Substitutions in a minibinder against ribonuclease VapC

The target is ribonuclease VapC from Actinomycetes.

Target sequence: MTDHPLELPDVNVLLALMSPSHEFHSPAMAWFRGTARFGTTVVTELGLLRLLLNPAVMGQRLDGAYARAMLRSVRADARHSVVSDTSSLAEPVIDVVGLVGHKQVTDLHLVNLAASVGARLVTFDRRVRGLVPQSNDYVVTL

Starting binder sequence: MTEEEMEQIIKDLVAAGDFEGLGKVFSKSAFLKMLFKLMRKKYSPEQVKEWILKDVEDIAEIILES

Predicted complex (target, then binder):
Amino acid sequence: MTDHPLELPDVNVLLALMSPSHEFHSPAMAWFRGTARFGTTVVTELGLLRLLLNPAVMGQRLDGAYARAMLRSVRADARHSVVSDTSSLAEPVIDVVGLVGHKQVTDLHLVNLAASVGARLVTFDRRVRGLVPQSNDYVVTL
Amino acid sequence: MTEEEMEQIIKDLVAAGDFEGLGKVFSKSAFLKMLFKLMRKKYSPEQVKEWILKDVEDIAEIILES
């Protein structure tokens, strides 16, 4: 029996999954179809809700009840786990030499969280692997 | 049932315009049920059909694994 590590999709993977008009919707659907175990955490859930409620992102106004129901629908999936986040880049478990710009902070935080709980961050952004020397253990690029 | 058989069921429902039948099939997945409901509220029937057909292979497998 093969045991697959928990996958932690970043905010953009979750957004693409929930937005049929997103250019990466189909790759997100393929990931969701194939994942054996996935999780969400406070940072990704809050990020997702903020984007779902942003009409510039969604192309139309989405009310809060629908945004929360979309989040609830993935949380109800039998493969889903809530990932508690007590991690900090102030005391990281990964090498943070790649933290050189303000725009990379959330990505690096999520890699550190994934590493701390034995999960892998799932992202579309190929540059995230360059932030961490041992990225093959912590990052799946779609 | 195979993925190919589920795909064909979905394609036949789309061709028939049977959104009630699609809703029943999608209800096997909490995610697909909610996404379909949102699509039906926000998009035209033609846009919903186009989305389903574009991703029918993944949709079918999500249903079968649910």

All structures here are computer models, and every effect on binding is predicted from them, not measured.

Round 1 tests K42F. In the starting design, our first baseline, K42 on the binder's third helix rests against target Q60 and hydrogen-bonds to the backbone of target R61. Would you classify the variant as affinity-enhancing, affinity-reducing or neutral?

Prediction: Affinity-enhancing. F42 gives up the hydrogen bond but keeps touching target Q60 and also reaches L62. This target loop probably suits a nonpolar ring better than a charged side chain. K42F joins the baseline.

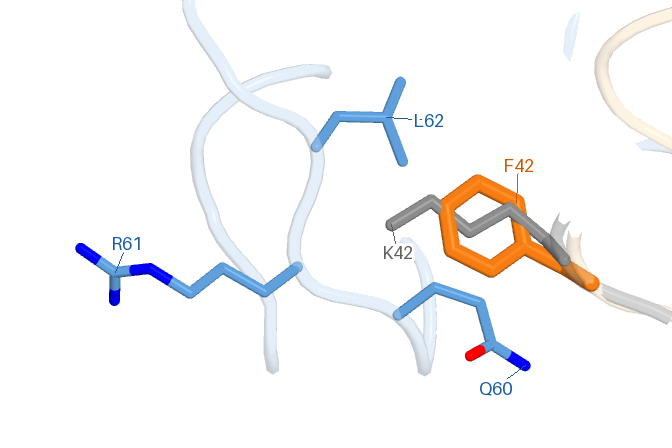
K42F beside target Q60, R61 and L62, with the old side chain in gray, the new one in orange and target residues in blue. Dashes in these pictures mark polar contacts in a single prediction; the text counts only contacts that most of the models share.

Round 2 tests M34Q. Binder M34, on helix 3, lies against Y66, A69, M70 and S73 of a target helix. Does the variant lose or gain affinity relative to the baseline?

Prediction: Neither gain nor loss. Q34 still meets target A69, M70 and S73, though not Y66. Glutamine is uncharged and close to methionine in length, which may let it cover much the same surface. The baseline keeps M34.

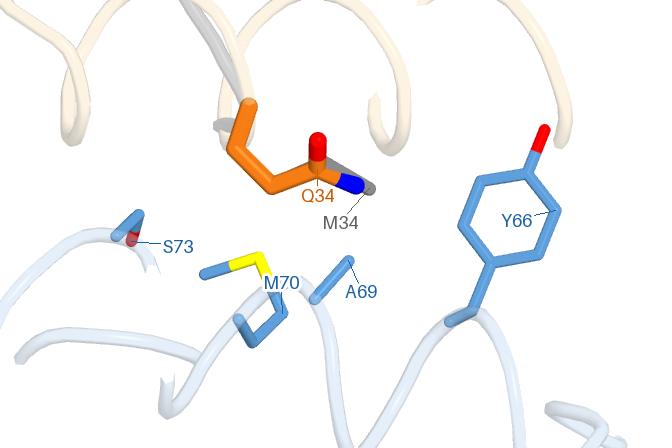
M34Q with target Y66, A69, M70 and S73.

Round 3 concerns binder L32, a helix 3 residue that only grazes target M29. If the binder carried L32M, would its binding get stronger?

Prediction: No, binding would stay about the same. M32 settles against target M29, while binder F31 leaves that residue and picks up target M18 and S73. Binder L38 adds a backbone hydrogen bond with target Y66. The contacts seem to be redistributed with no net benefit, and L32 stays.

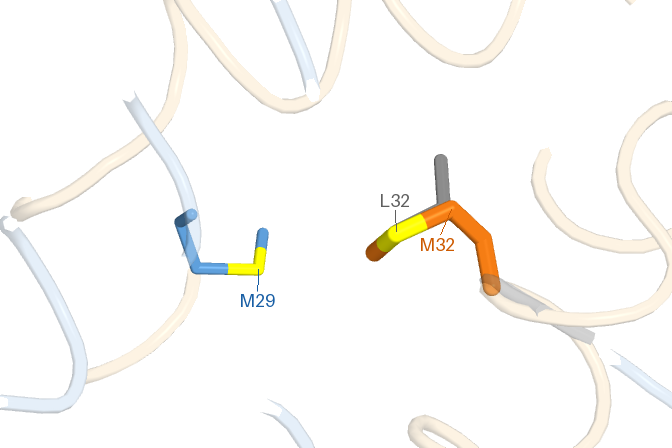
L32M next to target M29.

Round 4 moves to helix 4, where binder D55 touches target S26 and hydrogen-bonds to it. Does D55P strengthen binding?

Prediction: No, binding gets far weaker. The variant cannot be placed reliably on the target, so its contacts are unknown. Proline cannot make aspartate's side-chain hydrogen bond and lacks the backbone NH that a helix relies on, so it may both remove a contact and distort helix 4. D55 stays.

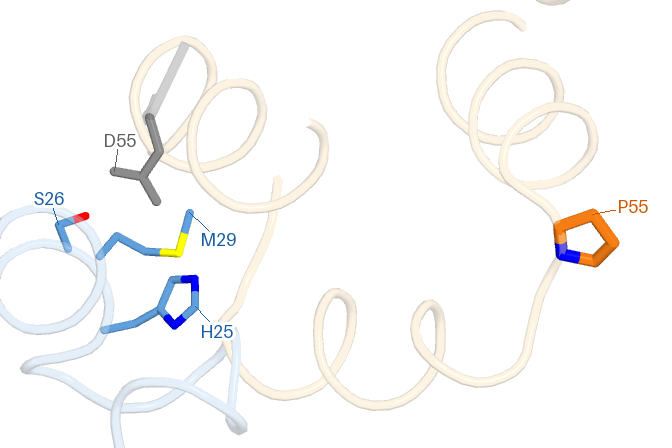
D55P laid onto the baseline's pose, near target H25, S26 and M29.

Round 5 tests E65H. Binder E65, near the end of helix 4, makes only glancing contact with target R33. Keep or toss, binding-wise?

Prediction: Either, as binding is essentially unaffected. H65 has no lasting contact with the target, and binder E61 forms a salt bridge with target R33. Position 65 is probably too peripheral to matter much. The baseline is unchanged.

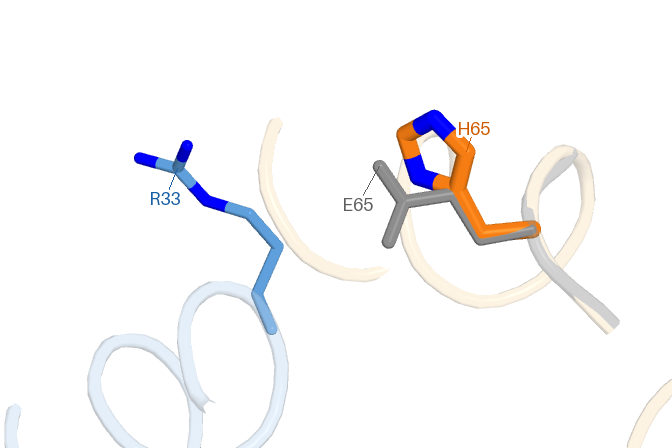
E65H and target R33.

Round 6 tests D58T. On helix 4, binder D58 sits against target M29, A30 and R33 and forms a salt bridge with that arginine. Would you keep the variant or drop it?

Prediction: Either way; binding hardly shifts. T58 still touches target M29 and R33 but loses A30 and the salt bridge. Binder E61 now pairs with the arginine, which may compensate, or the original bridge may simply contribute little. D58 remains.

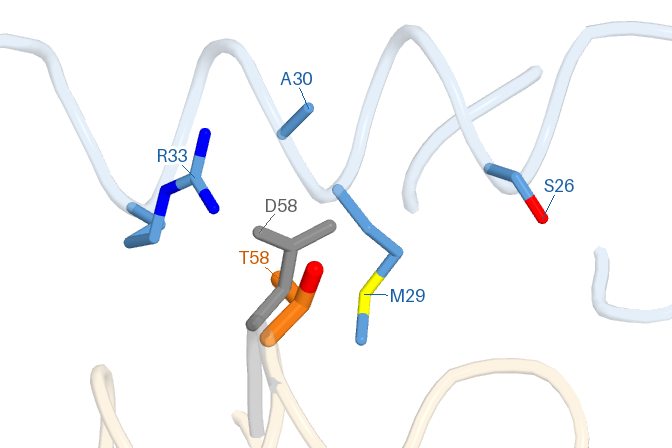
D58T among target S26, M29, A30 and R33.

Round 7 tests M39E. Binder M39, on helix 3, leans on P20 in a target loop. Is the variant affinity-enhancing, affinity-reducing or neutral?

Prediction: Strongly affinity-reducing. No dependable bound arrangement emerges. A likely reason is that the nonpolar ring of target P20 offers a carboxylate nothing in exchange for the water it must shed. The baseline keeps M39.

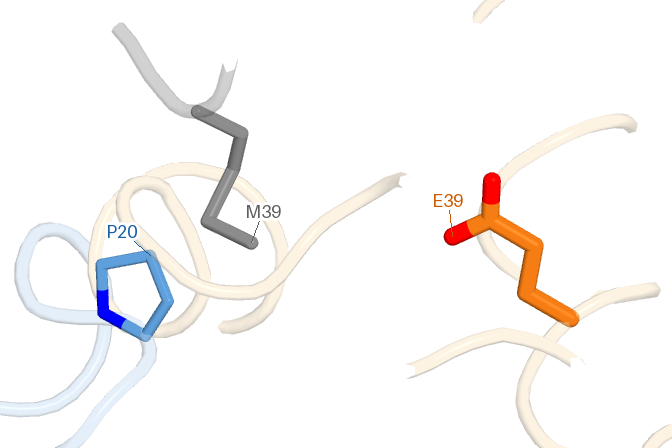
M39E overlaid on the baseline's pose, beside target P20.

Round 8 tests F42G. The ring of binder F42 lies against target Q60 and L62. Can you tell whether the variant loses or gains affinity relative to the baseline?

Prediction: It loses a great deal of affinity. The modelling gives no trustworthy position for the binder. Glycine leaves no side chain to cover the target loop and tends to destabilize helices, and either effect could explain the loss. F42 stays.

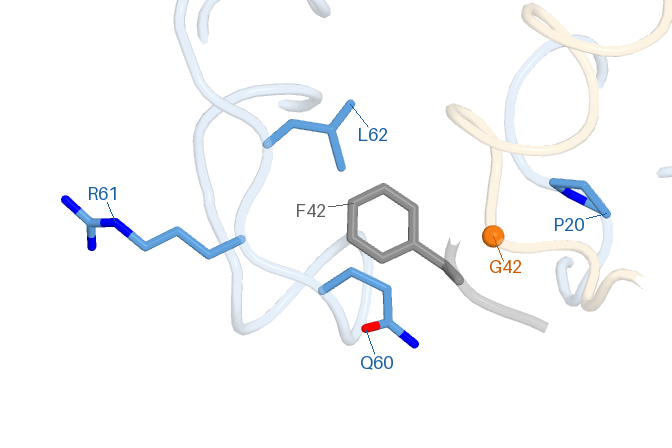
F42G placed on the baseline's pose, with target P20, Q60, R61 and L62.

Round 9 again starts from binder F42 and its contacts with target Q60 and L62. If the binder carried F42M, would it bind more strongly?

Prediction: No, binding would stay about the same. M42 keeps both contacts and adds a backbone hydrogen bond with target Q60. Binder L38 also reaches target L62, and binder Y43 hydrogen-bonds to target S21. Taken with lysine and glycine, this suggests that position 42 needs nonpolar bulk, aromatic or not. The baseline retains F42.

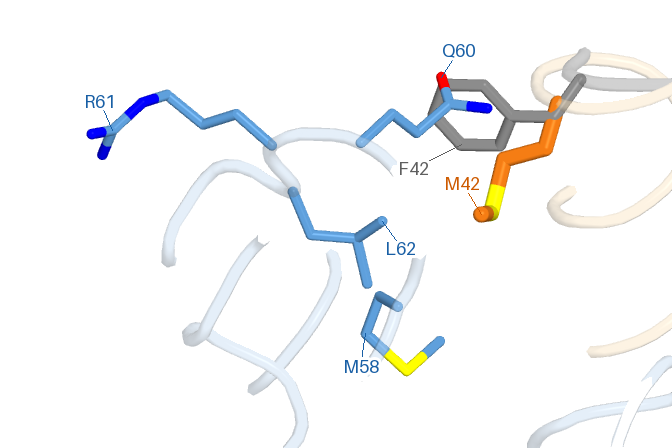
F42M beside target M58, Q60, R61 and L62.

Round 10 turns to binder F31, on helix 3, which nestles among target L17, M29, F32 and V74. Does F31Q strengthen binding?

Prediction: No, binding gets much weaker. The variant has no well-defined placement on the target. All those neighbours are hydrophobic, so the ring probably acts as an anchor that a smaller, polar amide cannot replace. F31 stays.

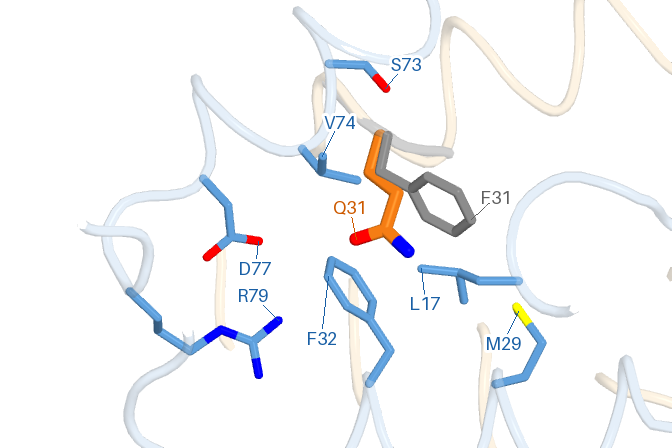
F31Q laid onto the baseline's pose, amid target residues including L17, M29, F32 and V74.

Round 11 tests M34K, replacing the binder methionine that spans target Y66, A69, M70 and S73. As far as binding goes, keep or toss?

Prediction: Toss; binding worsens. K34 touches target A69 and S73 and makes a backbone hydrogen bond with Y66, but leaves M70. Target Y66 gains packing and a backbone hydrogen bond with binder L38 while losing its packing with binder K41. Since glutamine is tolerated at position 34, the trouble may be a full charge on this largely nonpolar patch. M34 stays.

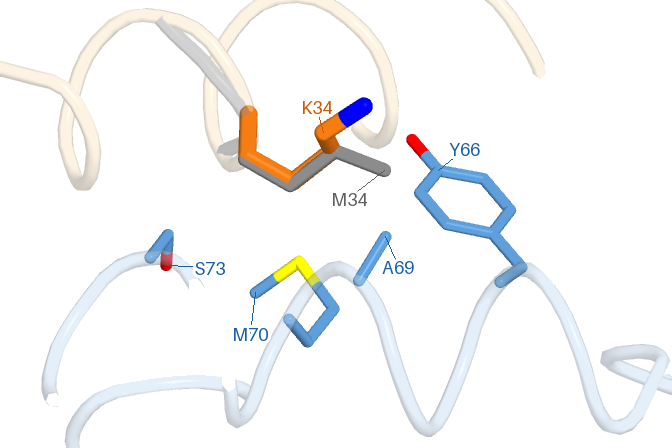
M34K with target Y66, A69, M70 and S73.

Round 12 tests L35H/L38V, both on helix 3. Binder L35 touches target P20, and binder L38 touches target P20 and M70. Would you keep this variant or drop it?

Prediction: Drop it; binding suffers badly. The binder shifts, with H35 against target M18 and M70, and V38 against target Y66, A69 and M70. Binder F31 trades target L17 and M29 for M18 and S73, and binder A30 slides from target S73 to A76. Pulling away from target P20 and displacing binder F31 plausibly cause the loss, but neither substitution can be blamed alone. Neither is carried forward.

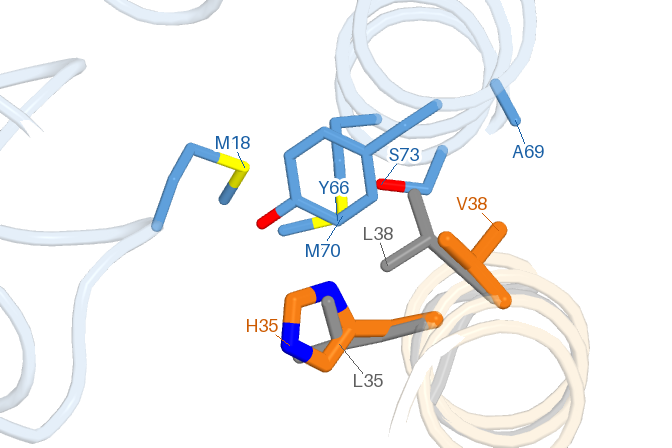
L35H/L38V with the old binder laid onto the new pose, near target M18, Y66, A69, M70 and S73.

Round 13 tests E3T/L38H. Binder E3, on helix 1, has no persistent contact with the target, while binder L38 meets target P20 and M70. How would you classify the variant: affinity-enhancing, affinity-reducing or neutral?

Prediction: Affinity-enhancing. H38 keeps target P20 and M70, adds L62 and Y66, and hydrogen-bonds to that tyrosine. Binder F31 gains target M18 but loses V74, binder F42 replaces K41 against target Y66, and binder A30 leaves target S73. T3 remains off the interface, so histidine's ability to both pack and hydrogen-bond is the likelier explanation, although neither substitution is tested alone. Both join the baseline.

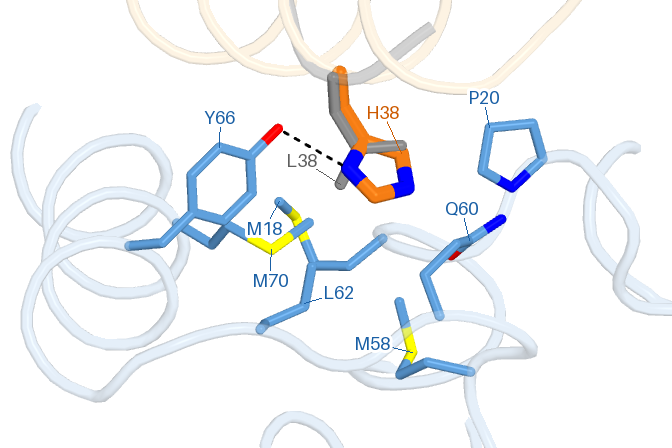
L38H among target residues including P20, L62, Y66 and M70.

Round 14 tests W51F. In the baseline, W51 on the binder's helix 4 hydrogen-bonds to target H25. Does the variant lose or gain affinity?

Prediction: It gains affinity. F51 cannot make that hydrogen bond and instead lies against target P20 and S21. Binder L35 gains target H25 and M29, and binder K41 returns to target Y66, while binder H38 loses target L62. The smaller ring may let the binder sit more snugly around this target loop. W51F joins the baseline.

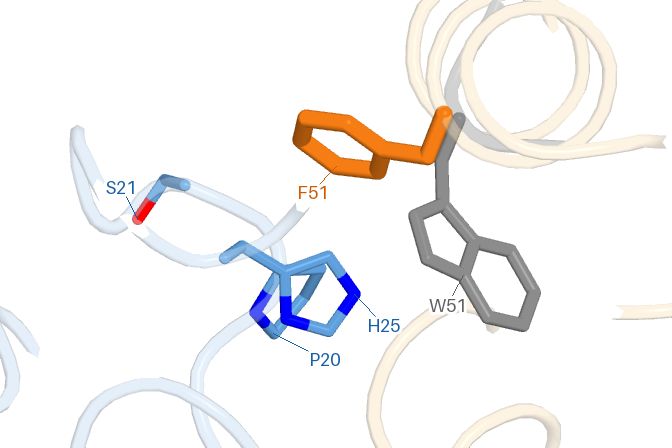
W51F beside target P20, S21 and H25.

Round 15 revisits binder D58, still against target M29, A30 and R33 and salt-bridged to the arginine. If the binder carried D58S, would its binding get stronger?

Prediction: No, it would stay about the same. S58 touches target M29 and R33 and hydrogen-bonds to the latter, which also gains a salt bridge from binder E57. The arginine appears to accept several arrangements of polar partners. D58 remains.

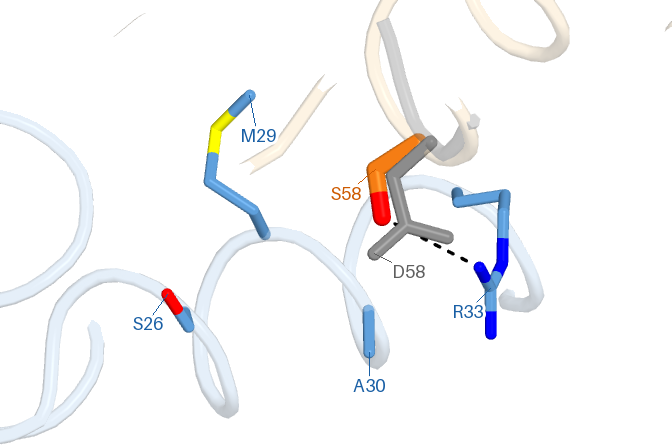
D58S with target S26, M29, A30 and R33.

Round 16 tries M34Q on the current baseline, where binder M34 still covers target Y66, A69, M70 and S73. Does it strengthen binding in this setting?

Prediction: No, binding stays about the same. Q34 again keeps all of these but target Y66. Binder A30 regains target S73, and binder F31 loses target M18. The repeated result suggests that a long, uncharged side chain is enough here. The baseline keeps M34.

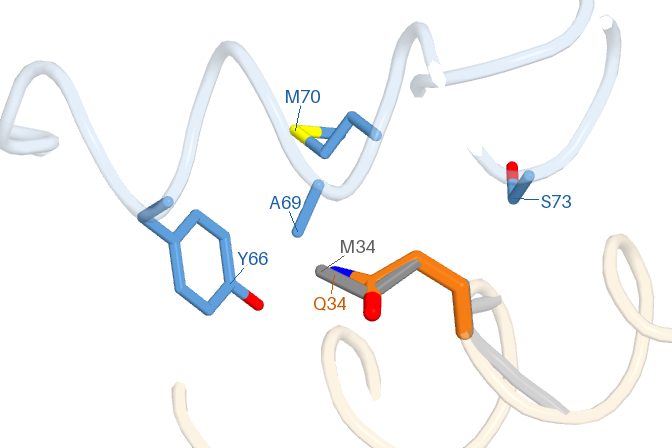
M34Q alongside target Y66, A69, M70 and S73.

Round 17 tests D55N. Binder D55 now touches target S26 and M29 and hydrogen-bonds to the serine. Keep or toss, binding-wise?

Prediction: Either, since binding is about the same. N55 preserves those interactions, and binder D58 adds a hydrogen bond to the backbone of target A30. Set beside proline, this suggests that hydrogen bonding or an intact helix matters more at position 55 than negative charge. D55 stays.

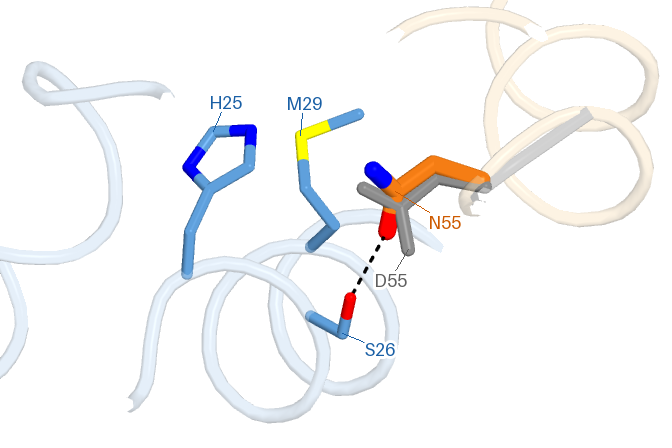
D55N near target H25, S26 and M29.

Round 18 tests D58E, lengthening the binder side chain that meets target M29, A30 and R33 and pairs with the arginine's charge. Would you keep the variant or drop it?

Prediction: Either way; binding barely moves. E58 touches the same residues without forming the salt bridge. Together with threonine and serine, this implies that the bridge from position 58 is dispensable. The baseline is unchanged.

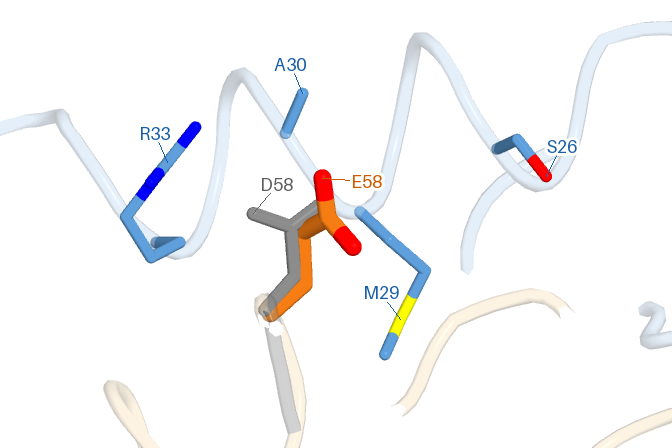
D58E beside target S26, M29, A30 and R33.

The best design overall carries E3T/L38H/K42F/W51F. It is predicted to bind far better than the starting design, and its interface is modelled with confidence.

Final binder sequence: MTTEEMEQIIKDLVAAGDFEGLGKVFSKSAFLKMLFKHMRKFYSPEQVKEFILKDVEDIAEIILES

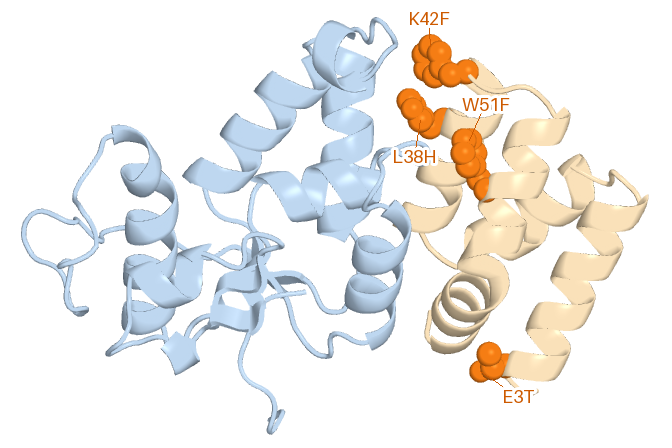
The whole final complex, with the target in pale blue, the binder in pale orange and the side chains of E3T/L38H/K42F/W51F as orange spheres.

The predictions favor a binder that presents a mostly nonpolar face on helix 3. That means phenylalanine at position 31 for target L17, M18, M29 and F32, nonpolar residues such as L35 and M39 against target P20, and phenylalanine or methionine at 42 for target Q60 and L62. Position 34 takes a long, uncharged side chain, either methionine or glutamine. Histidine at 38, hydrogen-bonded to target Y66, appears favorable, though the evidence at both 35 and 38 comes only from paired substitutions.

On helix 4, the predictions favor phenylalanine over tryptophan at 51, beside target P20 and S21, and accept aspartate or asparagine at 55 as a partner for target S26. Near target R33 they are more permissive: binder position 58 tolerates aspartate, glutamate, serine or threonine, and 65 seems to matter little. They argue against glutamine at binder position 31, lysine at 34, glutamate at 39, glycine or lysine at 42, proline at 55, and the pair L35H/L38V.